The target is a DUF5348 domain-containing protein from Bacillota.

Target sequence: MHHVHQLVYCPSSKRWHAYEGENYCCPILAGDVICIRVQDRYFPARVERDTRWYLLIGDDKFVLHPKQKYDTILLF

Starting nanobody, numbered sequentially along the chain: EVQLVESGGGLVQTGDSLRLSCAASGSGSIIDNMAWFRQAPGKQRELVARVNLYGDTHYADFAKVRFTISRDTAKQTVYLQMSSLRPEDTAVYYCAVIAPFQTYWGQGTQVTVSS

Predicted complex (target, then binder):
Amino acid sequence: MHHVHQLVYCPSSKRWHAYEGENYCCPILAGDVICIRVQDRYFPARVERDTRWYLLIGDDKFVLHPKQKYDTILLF
Amino acid sequence: EVQLVESGGGLVQTGDSLRLSCAASGSGSIIDNMAWFRQAPGKQRELVARVNLYGDTHYADFAKVRFTISRDTAKQTVYLQMSSLRPEDTAVYYCAVIAPFQTYWGQGTQVTVSS
Repeated sequence: MHHVHQLVYCPSSKRWHAYEGENYCCPILAGDVICIRVQDRYFPARVERDTRWYLLIGDDKFVLHPKQKYDTILLF
Repeated sequence: EVQLVESGGGLVQTGDSLRLSCAASGSGSIIDNMAWFRQAPGKQRELVARVNLYGDTHYADFAKVRFTISRDTAKQTVYLQMSSLRPEDTAVYYCAVIAPFQTYWGQGTQVTVSS
């Protein structure tokens, strides 16, 4: 059963963390593969970081904004 | 399609070390994420450790001190070095390749730790 998690940026670790409700699950690493919700659909994405965190969805880059929260399904 | 073959399991005593290996083969796609999972009888399969293409790793709490994951990208092989083994580490260990929307699994290798 796949549970939806929420990605929340953690300023102290400078990484995105996944939560199920209020429960911390795990960090998200550059290079991880996740499913990210865009509007009403989930898309496969690879998490990347250069100067900013972003997702690769196909050939497109989507910057992750630190004050936003994102819905995801973890594949691990 | 990705084929995964684990090796290195066996019967050992408490305190022993084991090194598991998993070779990936198949289509020519770059393998981004590799992992080890384990499943003890009557329990759910759980993540032990994962490593991505950049070599960054993450470990379950029980594995952080005693286990080390590594990979050889040229051989498309992932390793799990297990140290200070305990009876509660007894499980089938599965190699996995994590790809978009799909995880590929190996057949598993049995690790049994006697007291």

All structures and binding outcomes here are predictions drawn from modelled interfaces, not measurements.

Round 1 applies p.Asn33Asp + p.Asn52Tyr to the starting nanobody, placing an acid in CDR1 and an aromatic ring in CDR2. The starting design has no reliable pose, so neither asparagine has known partners. The variant is expected to be a weaker binder. Its own placement is just as uncertain, and no contacts are available to explain the decline.

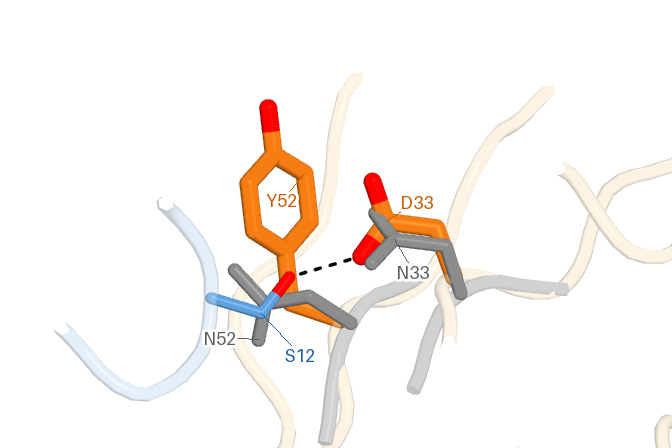
Binder mutations p.Asn33Asp + p.Asn52Tyr with target Ser12, the old binder laid onto the new pose; in close-ups, old side chains are gray, new ones orange and target residues blue. Only one of the repeated predictions is pictured each time, with dashes for its possible hydrogen bonds; a bond that most other predictions lack is treated as absent in the text.

Round 2 returns to the starting design and makes p.Asn52Tyr alone, exchanging a small amide of unknown contacts for a large ring. A weaker binder is again expected. The pose stays unresolved, but the comparison shows that the tyrosine is unfavorable without any change at binder position 33.

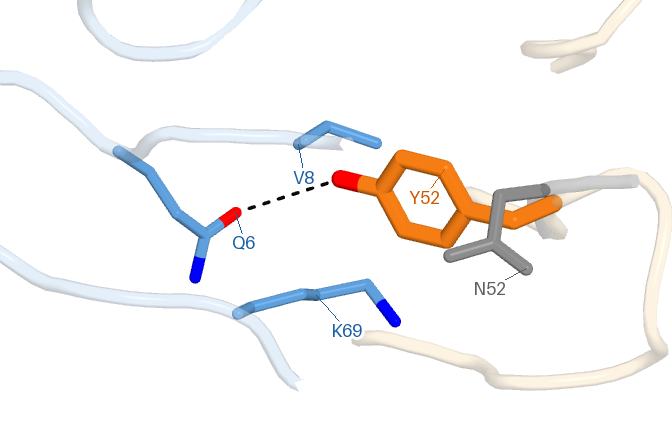
Binder mutation p.Asn52Tyr with target Gln6, Val8 and Lys69, the old binder laid onto the new pose.

Round 3 combines p.Asn52Tyr + p.Ile98Leu. The second mutation shifts the branch point of a hydrophobic CDR3 side chain, whose partners are also unknown. This design is expected to bind more weakly than the start, and it has no dependable pose. The leucine does not rescue the tyrosine, although its own effect cannot be separated out.

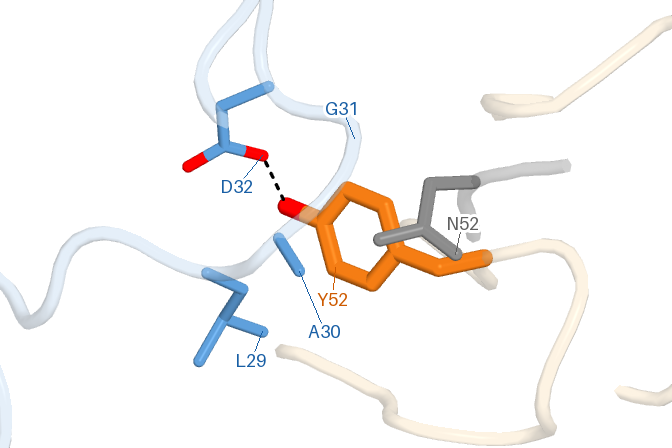
Binder mutation p.Asn52Tyr with target Leu29, Ala30, Gly31 and Asp32.

Round 4 tries p.Arg50Phe + p.Asp56Trp, replacing two charged CDR2 residues, neither yet placed against the target, with aromatic ones. The expected result is a weaker binder. The model still cannot settle on a complex, so the cause is open. The starting sequence remains the best design so far.

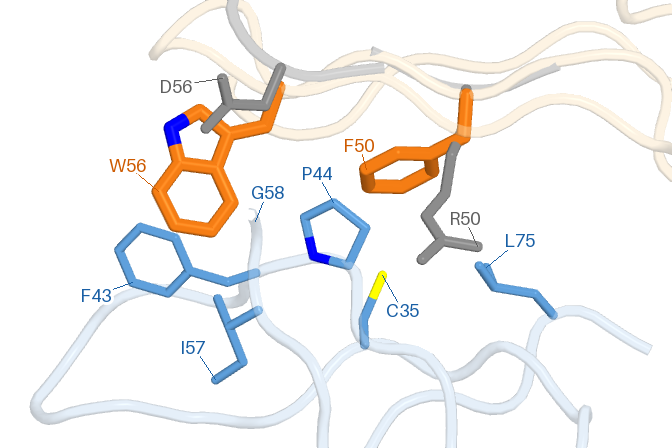
Binder mutations p.Arg50Phe + p.Asp56Trp with target Cys35, Phe43, Pro44, Ile57, Gly58 and Leu75, the old binder laid onto the new pose.

Round 5 makes p.Asn33Gly, removing a CDR1 side chain that has no established contacts. The variant is expected to be a stronger binder and becomes the best design so far. A pose can now be interpreted, yet binder Gly33 makes no consistent contact in it. The benefit is probably indirect: glycine may clear an obstruction or allow a backbone conformation that lets neighboring residues reach the target.

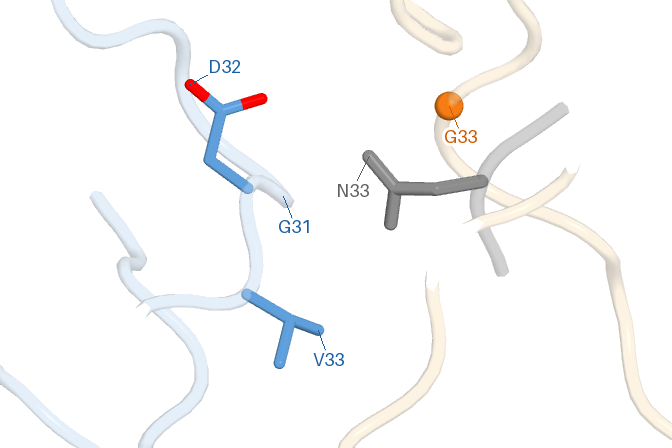
Binder mutation p.Asn33Gly with target Gly31, Asp32 and Val33.

Round 6 adds p.Asp32Phe to the Gly33 design. The binder's Asp32, in CDR1, forms a salt bridge with target Arg46, but also lies near the like charge of target Glu48. With phenylalanine there, binding is expected to be weaker, and the pose becomes unreliable. Losing the salt bridge, or having to fit a ring into this polar spot, may cost more than relieving the repulsion gains.

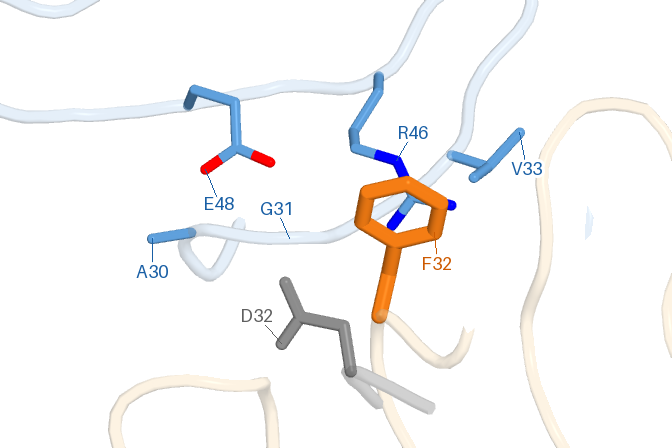
Binder mutation p.Asp32Phe with target Ala30, Gly31, Val33, Arg46 and Glu48, the variant laid onto the earlier design's pose.

Round 7 tests p.Arg50Met + p.Ile98Asn. Binder Arg50 forms a salt bridge with the target's Asp32, hydrogen-bonds to the backbone of target Pro27, and lies against target Leu29 and Phe76. Binder Ile98 rests on Leu75 and Phe76 at the target's C-terminus. The pair is expected to give a far weaker binder, and no trustworthy pose remains. Methionine cannot supply arginine's polar bonds, and asparagine is a poor partner for a hydrophobic patch, so either could be responsible.

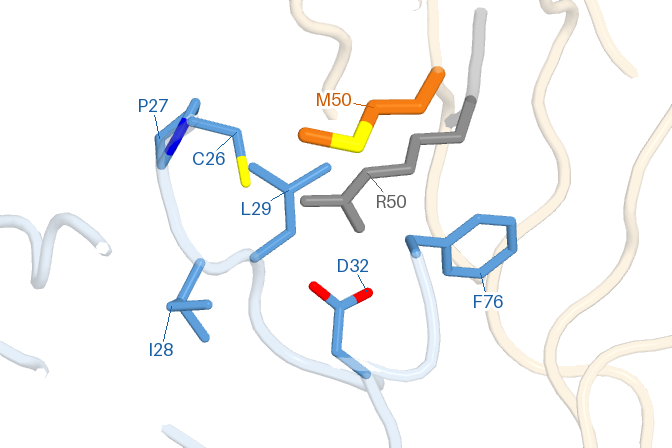
Binder mutation p.Arg50Met with target Cys26, Pro27, Ile28, Leu29, Asp32 and Phe76.

Round 8 introduces p.Thr57Asp + p.Ile98Tyr. In CDR2, binder Thr57 only grazes target Leu29, while Ile98 covers target Leu75 and Phe76. Much weaker binding is expected, and the complex is no longer placed with confidence. Tyrosine may be too large for the space that isoleucine fills, though a new charge beside the target's leucine could also contribute.

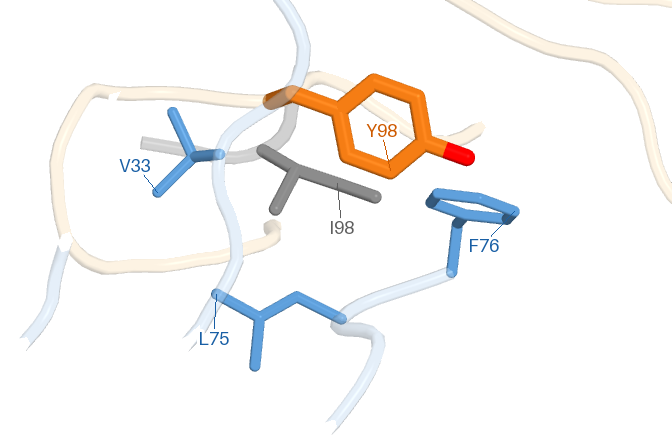
Binder mutation p.Ile98Tyr with target Val33, Leu75 and Phe76.

Round 9 changes two CDR2 residues with p.Asn52His + p.His58Asn. Binder Asn52 hydrogen-bonds to the backbone of target Ala30, and binder His58 lies against target Cys26 and Pro27. This variant is expected to be a much weaker binder, without a credible pose. A ring at position 52 may crowd the target loop, which would agree with the tyrosine results, while the smaller residue at 58 may give up useful packing. The two effects are not separated.

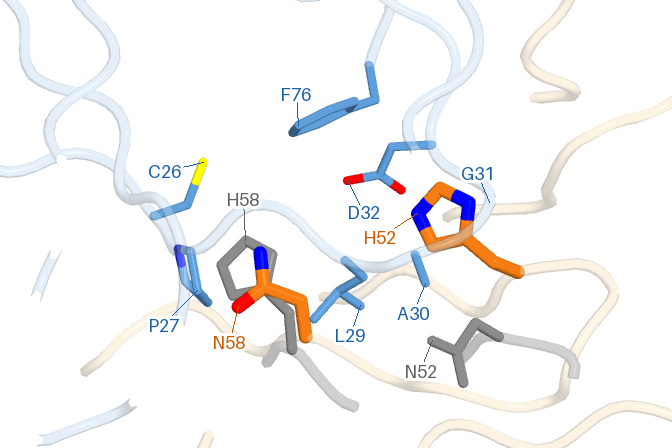
Binder mutations p.Asn52His + p.His58Asn with target Cys26, Pro27, Leu29, Ala30, Gly31, Asp32 and Phe76.

Round 10 makes p.Asp56Trp alone. In the best design so far, binder Asp56 rests against target Arg15 and forms a salt bridge with it. The variant is expected to bind about equally well, so the mutation is not kept. Trp56 lies on target Leu29 instead, suggesting that a hydrophobic contact roughly pays for the lost ionic one.

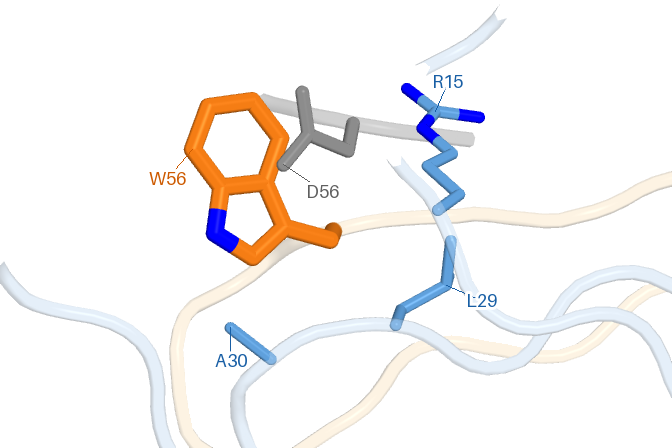
Binder mutation p.Asp56Trp with target Arg15, Leu29 and Ala30.

Round 11 turns to CDR3 with p.Pro100Tyr + p.Phe101Met. Binder Pro100 touches target Val33, and binder Phe101 sits on target Pro44. A far stronger binder is expected, and both mutations join Gly33 in the best design so far. Met101 keeps the contact with Pro44, whereas Tyr100 has no persistent partner. The gains appear elsewhere, as binder Ala35, Ala96 and Thr103 all close against target Phe76. Removing proline's backbone constraint may let the loop settle around the target's C-terminus, but this round cannot divide the credit between the mutations.

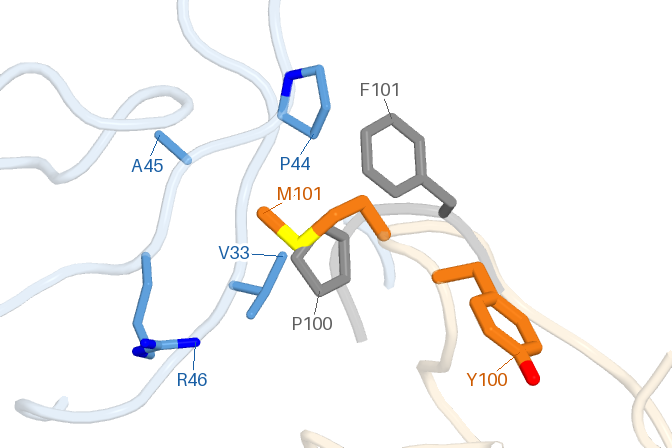
Binder mutations p.Pro100Tyr + p.Phe101Met with target Val33, Pro44, Ala45 and Arg46.

Round 12 places two charges on this new background through p.Tyr54Lys + p.Ile98Glu. Binder Tyr54, in CDR2, lies across target Ala30, Gly31 and Glu48 and hydrogen-bonds to Glu48. Binder Ile98 now contacts target Val33 as well as Leu75 and Phe76. The outcome is expected to be a far weaker binder. Lys54 forms a salt bridge with Glu48 but retains packing only on Gly31, and Glu98 stays against Leu75 and Phe76 while losing Val33. Binder Arg50 and Asp56 gain contact with target Leu29. The added contacts probably cannot offset an acid pressed against nonpolar groups, the loss of the tyrosine ring, or both.

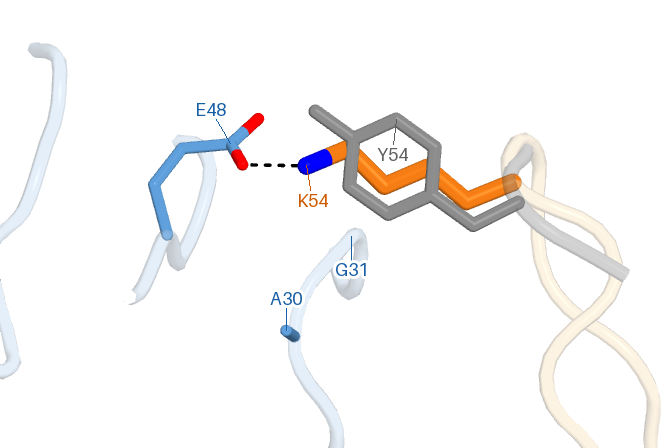
Binder mutation p.Tyr54Lys with target Ala30, Gly31 and Glu48.

Round 13 applies p.Asp56Trp + p.Met101Phe, the latter restoring the original residue. In the best design so far, binder Asp56 merely brushes target Leu29 and Ala30, with no salt bridge to Arg15, and binder Met101 touches target Pro44. The variant is expected to be a stronger binder, and both mutations are carried forward. Trp56 lies on Leu29, while Phe101 spans target Val33 and Pro44. Tryptophan may be more useful now that it displaces no salt bridge, and phenylalanine may cover its patch more fully, but neither is tested alone on this background. Since methionine proves dispensable, Tyr100 looks the likelier source of the gain in round 11.

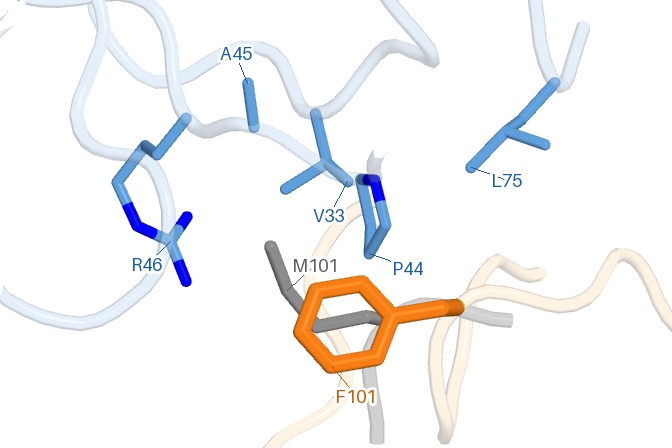
Binder mutation p.Met101Phe with target Val33, Pro44, Ala45, Arg46 and Leu75.

Round 14 makes the single mutation p.Arg50Tyr. Binder Arg50 still bonds to the backbone of target Pro27, pairs with the target's Asp32 and lies against target Phe76. The replacement is expected to make a far weaker binder. Tyr50 keeps only the Phe76 contact. Binder His58 leaves Pro27 for target Leu29 and Phe76 and a hydrogen bond with target Asp32, while binder Ala35 and Ala96 lose their hold on Phe76. With no second mutation involved, this is direct evidence that the model favors arginine here, probably because its charged tip joins two polar groups while allowing close packing around Phe76.

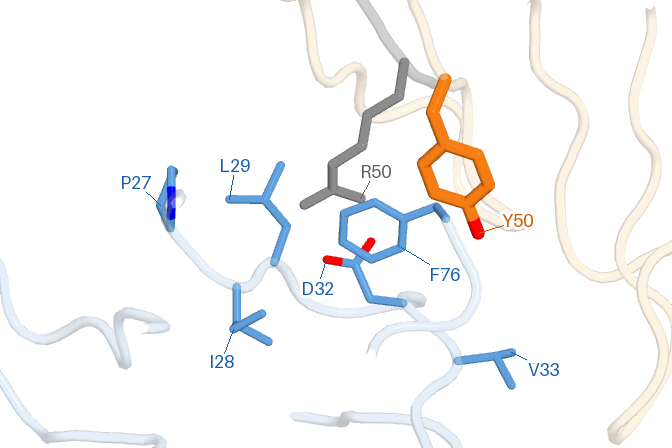
Binder mutation p.Arg50Tyr with target Pro27, Ile28, Leu29, Asp32, Val33 and Phe76.

Round 15 tests p.Arg50Trp + p.Ala96Thr. Binder Arg50 has its bonds to target Pro27 and Asp32, and both it and binder Ala96, at the base of CDR3, touch target Phe76. Once more, a much weaker binder is expected. Trp50 lies against target Leu29, Asp32 and Phe76 but makes neither polar bond. Thr96 has no lasting contact, and binder Thr103 loses its packing on Phe76. The missing arginine could explain the result, as it could for the other replacements at position 50, so the effect of threonine is uncertain.

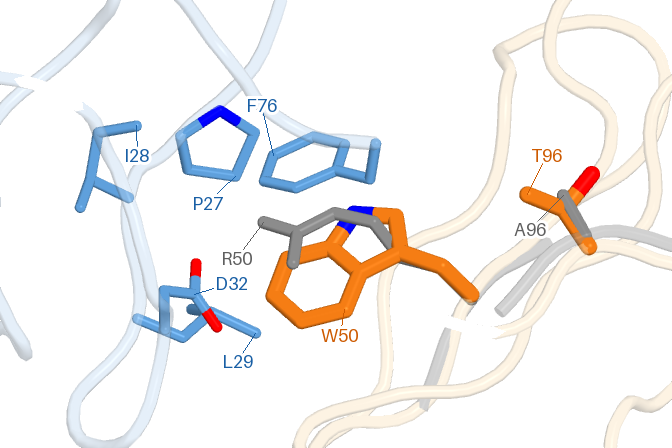
Binder mutations p.Arg50Trp + p.Ala96Thr with target Pro27, Ile28, Leu29, Asp32 and Phe76.

Round 16 applies p.Asn52Thr + p.Leu53Ile in CDR2. Binder Asn52 hydrogen-bonds to the target's Ala30 backbone and Asp32 and rests on Gly31, which binder Leu53 only skims. Binding is expected to be essentially unchanged, and the pair is not adopted. Thr52 keeps the backbone bond and fits along target Leu29 through Asp32, but loses the hydrogen bond to Asp32. Ile53 remains peripheral, while binder Trp56 gains contact with target Ala30 and Ile98 with target Val33. Extra packing may balance the lost bond, suggesting that position 52 accepts a small polar residue more readily than a ring.

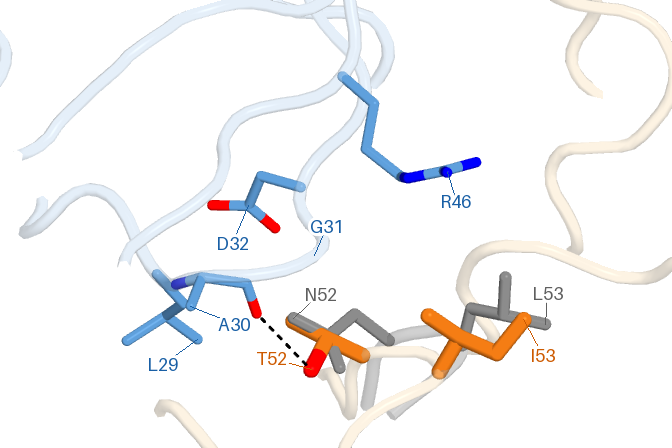
Binder mutations p.Asn52Thr + p.Leu53Ile with target Leu29, Ala30, Gly31, Asp32 and Arg46.

The best design overall comes from round 13 and differs from the start by p.Asn33Gly + p.Asp56Trp + p.Pro100Tyr. It is expected to be a far stronger binder than the starting nanobody, although its modelled interface is only moderately certain.

Final sequence: EVQLVESGGGLVQTGDSLRLSCAASGSGSIIDGMAWFRQAPGKQRELVARVNLYGWTHYADFAKVRFTISRDTAKQTVYLQMSSLRPEDTAVYYCAVIAYFQTYWGQGTQVTVSS

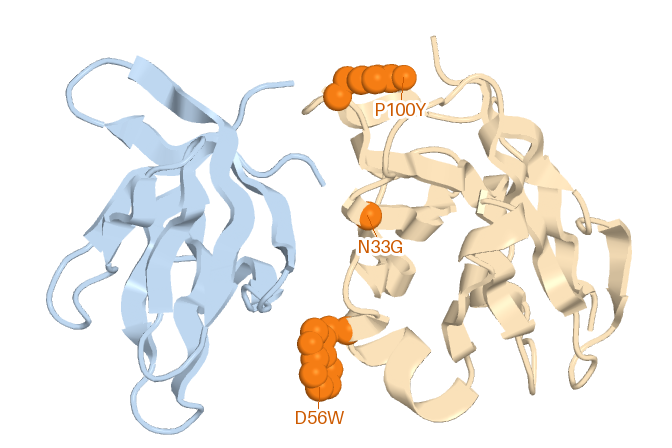
The whole final complex, with the target in pale blue, the binder in pale orange and the side chains that differ from the start as orange spheres.

The predictions favor a binder that meets the target's Pro27 to Asp32 stretch with well-placed polar groups. Binder Arg50 has the clearest support, bonding to target Asp32 and the Pro27 backbone. Position 52 suits a small hydrogen-bonding residue, asparagine or possibly threonine, facing the target's Ala30 backbone. Around these, rings provide cover: binder His58 on target Pro27, Trp56 on Leu29, and Tyr54 on Ala30 and Gly31, with a hydrogen bond to Glu48.

The predictions also favor close packing around the target's C-terminus. Binder Ala35, framework Phe37, Ala96, Ile98 and Thr103 surround target Phe76, with Ile98 also touching Leu75 and Thr103 bonding to its backbone. Nearby, binder Phe101 covers target Val33 and Pro44. Glycine at binder position 33, and probably tyrosine in place of proline at 100, seem to help by letting other residues fit.

The models disfavor uncharged replacements for binder Arg50, rings at position 52 and phenylalanine in place of the binder's Asp32. Polar, charged or bulky substitutes for Ile98 also look risky, although each is tested only alongside another mutation.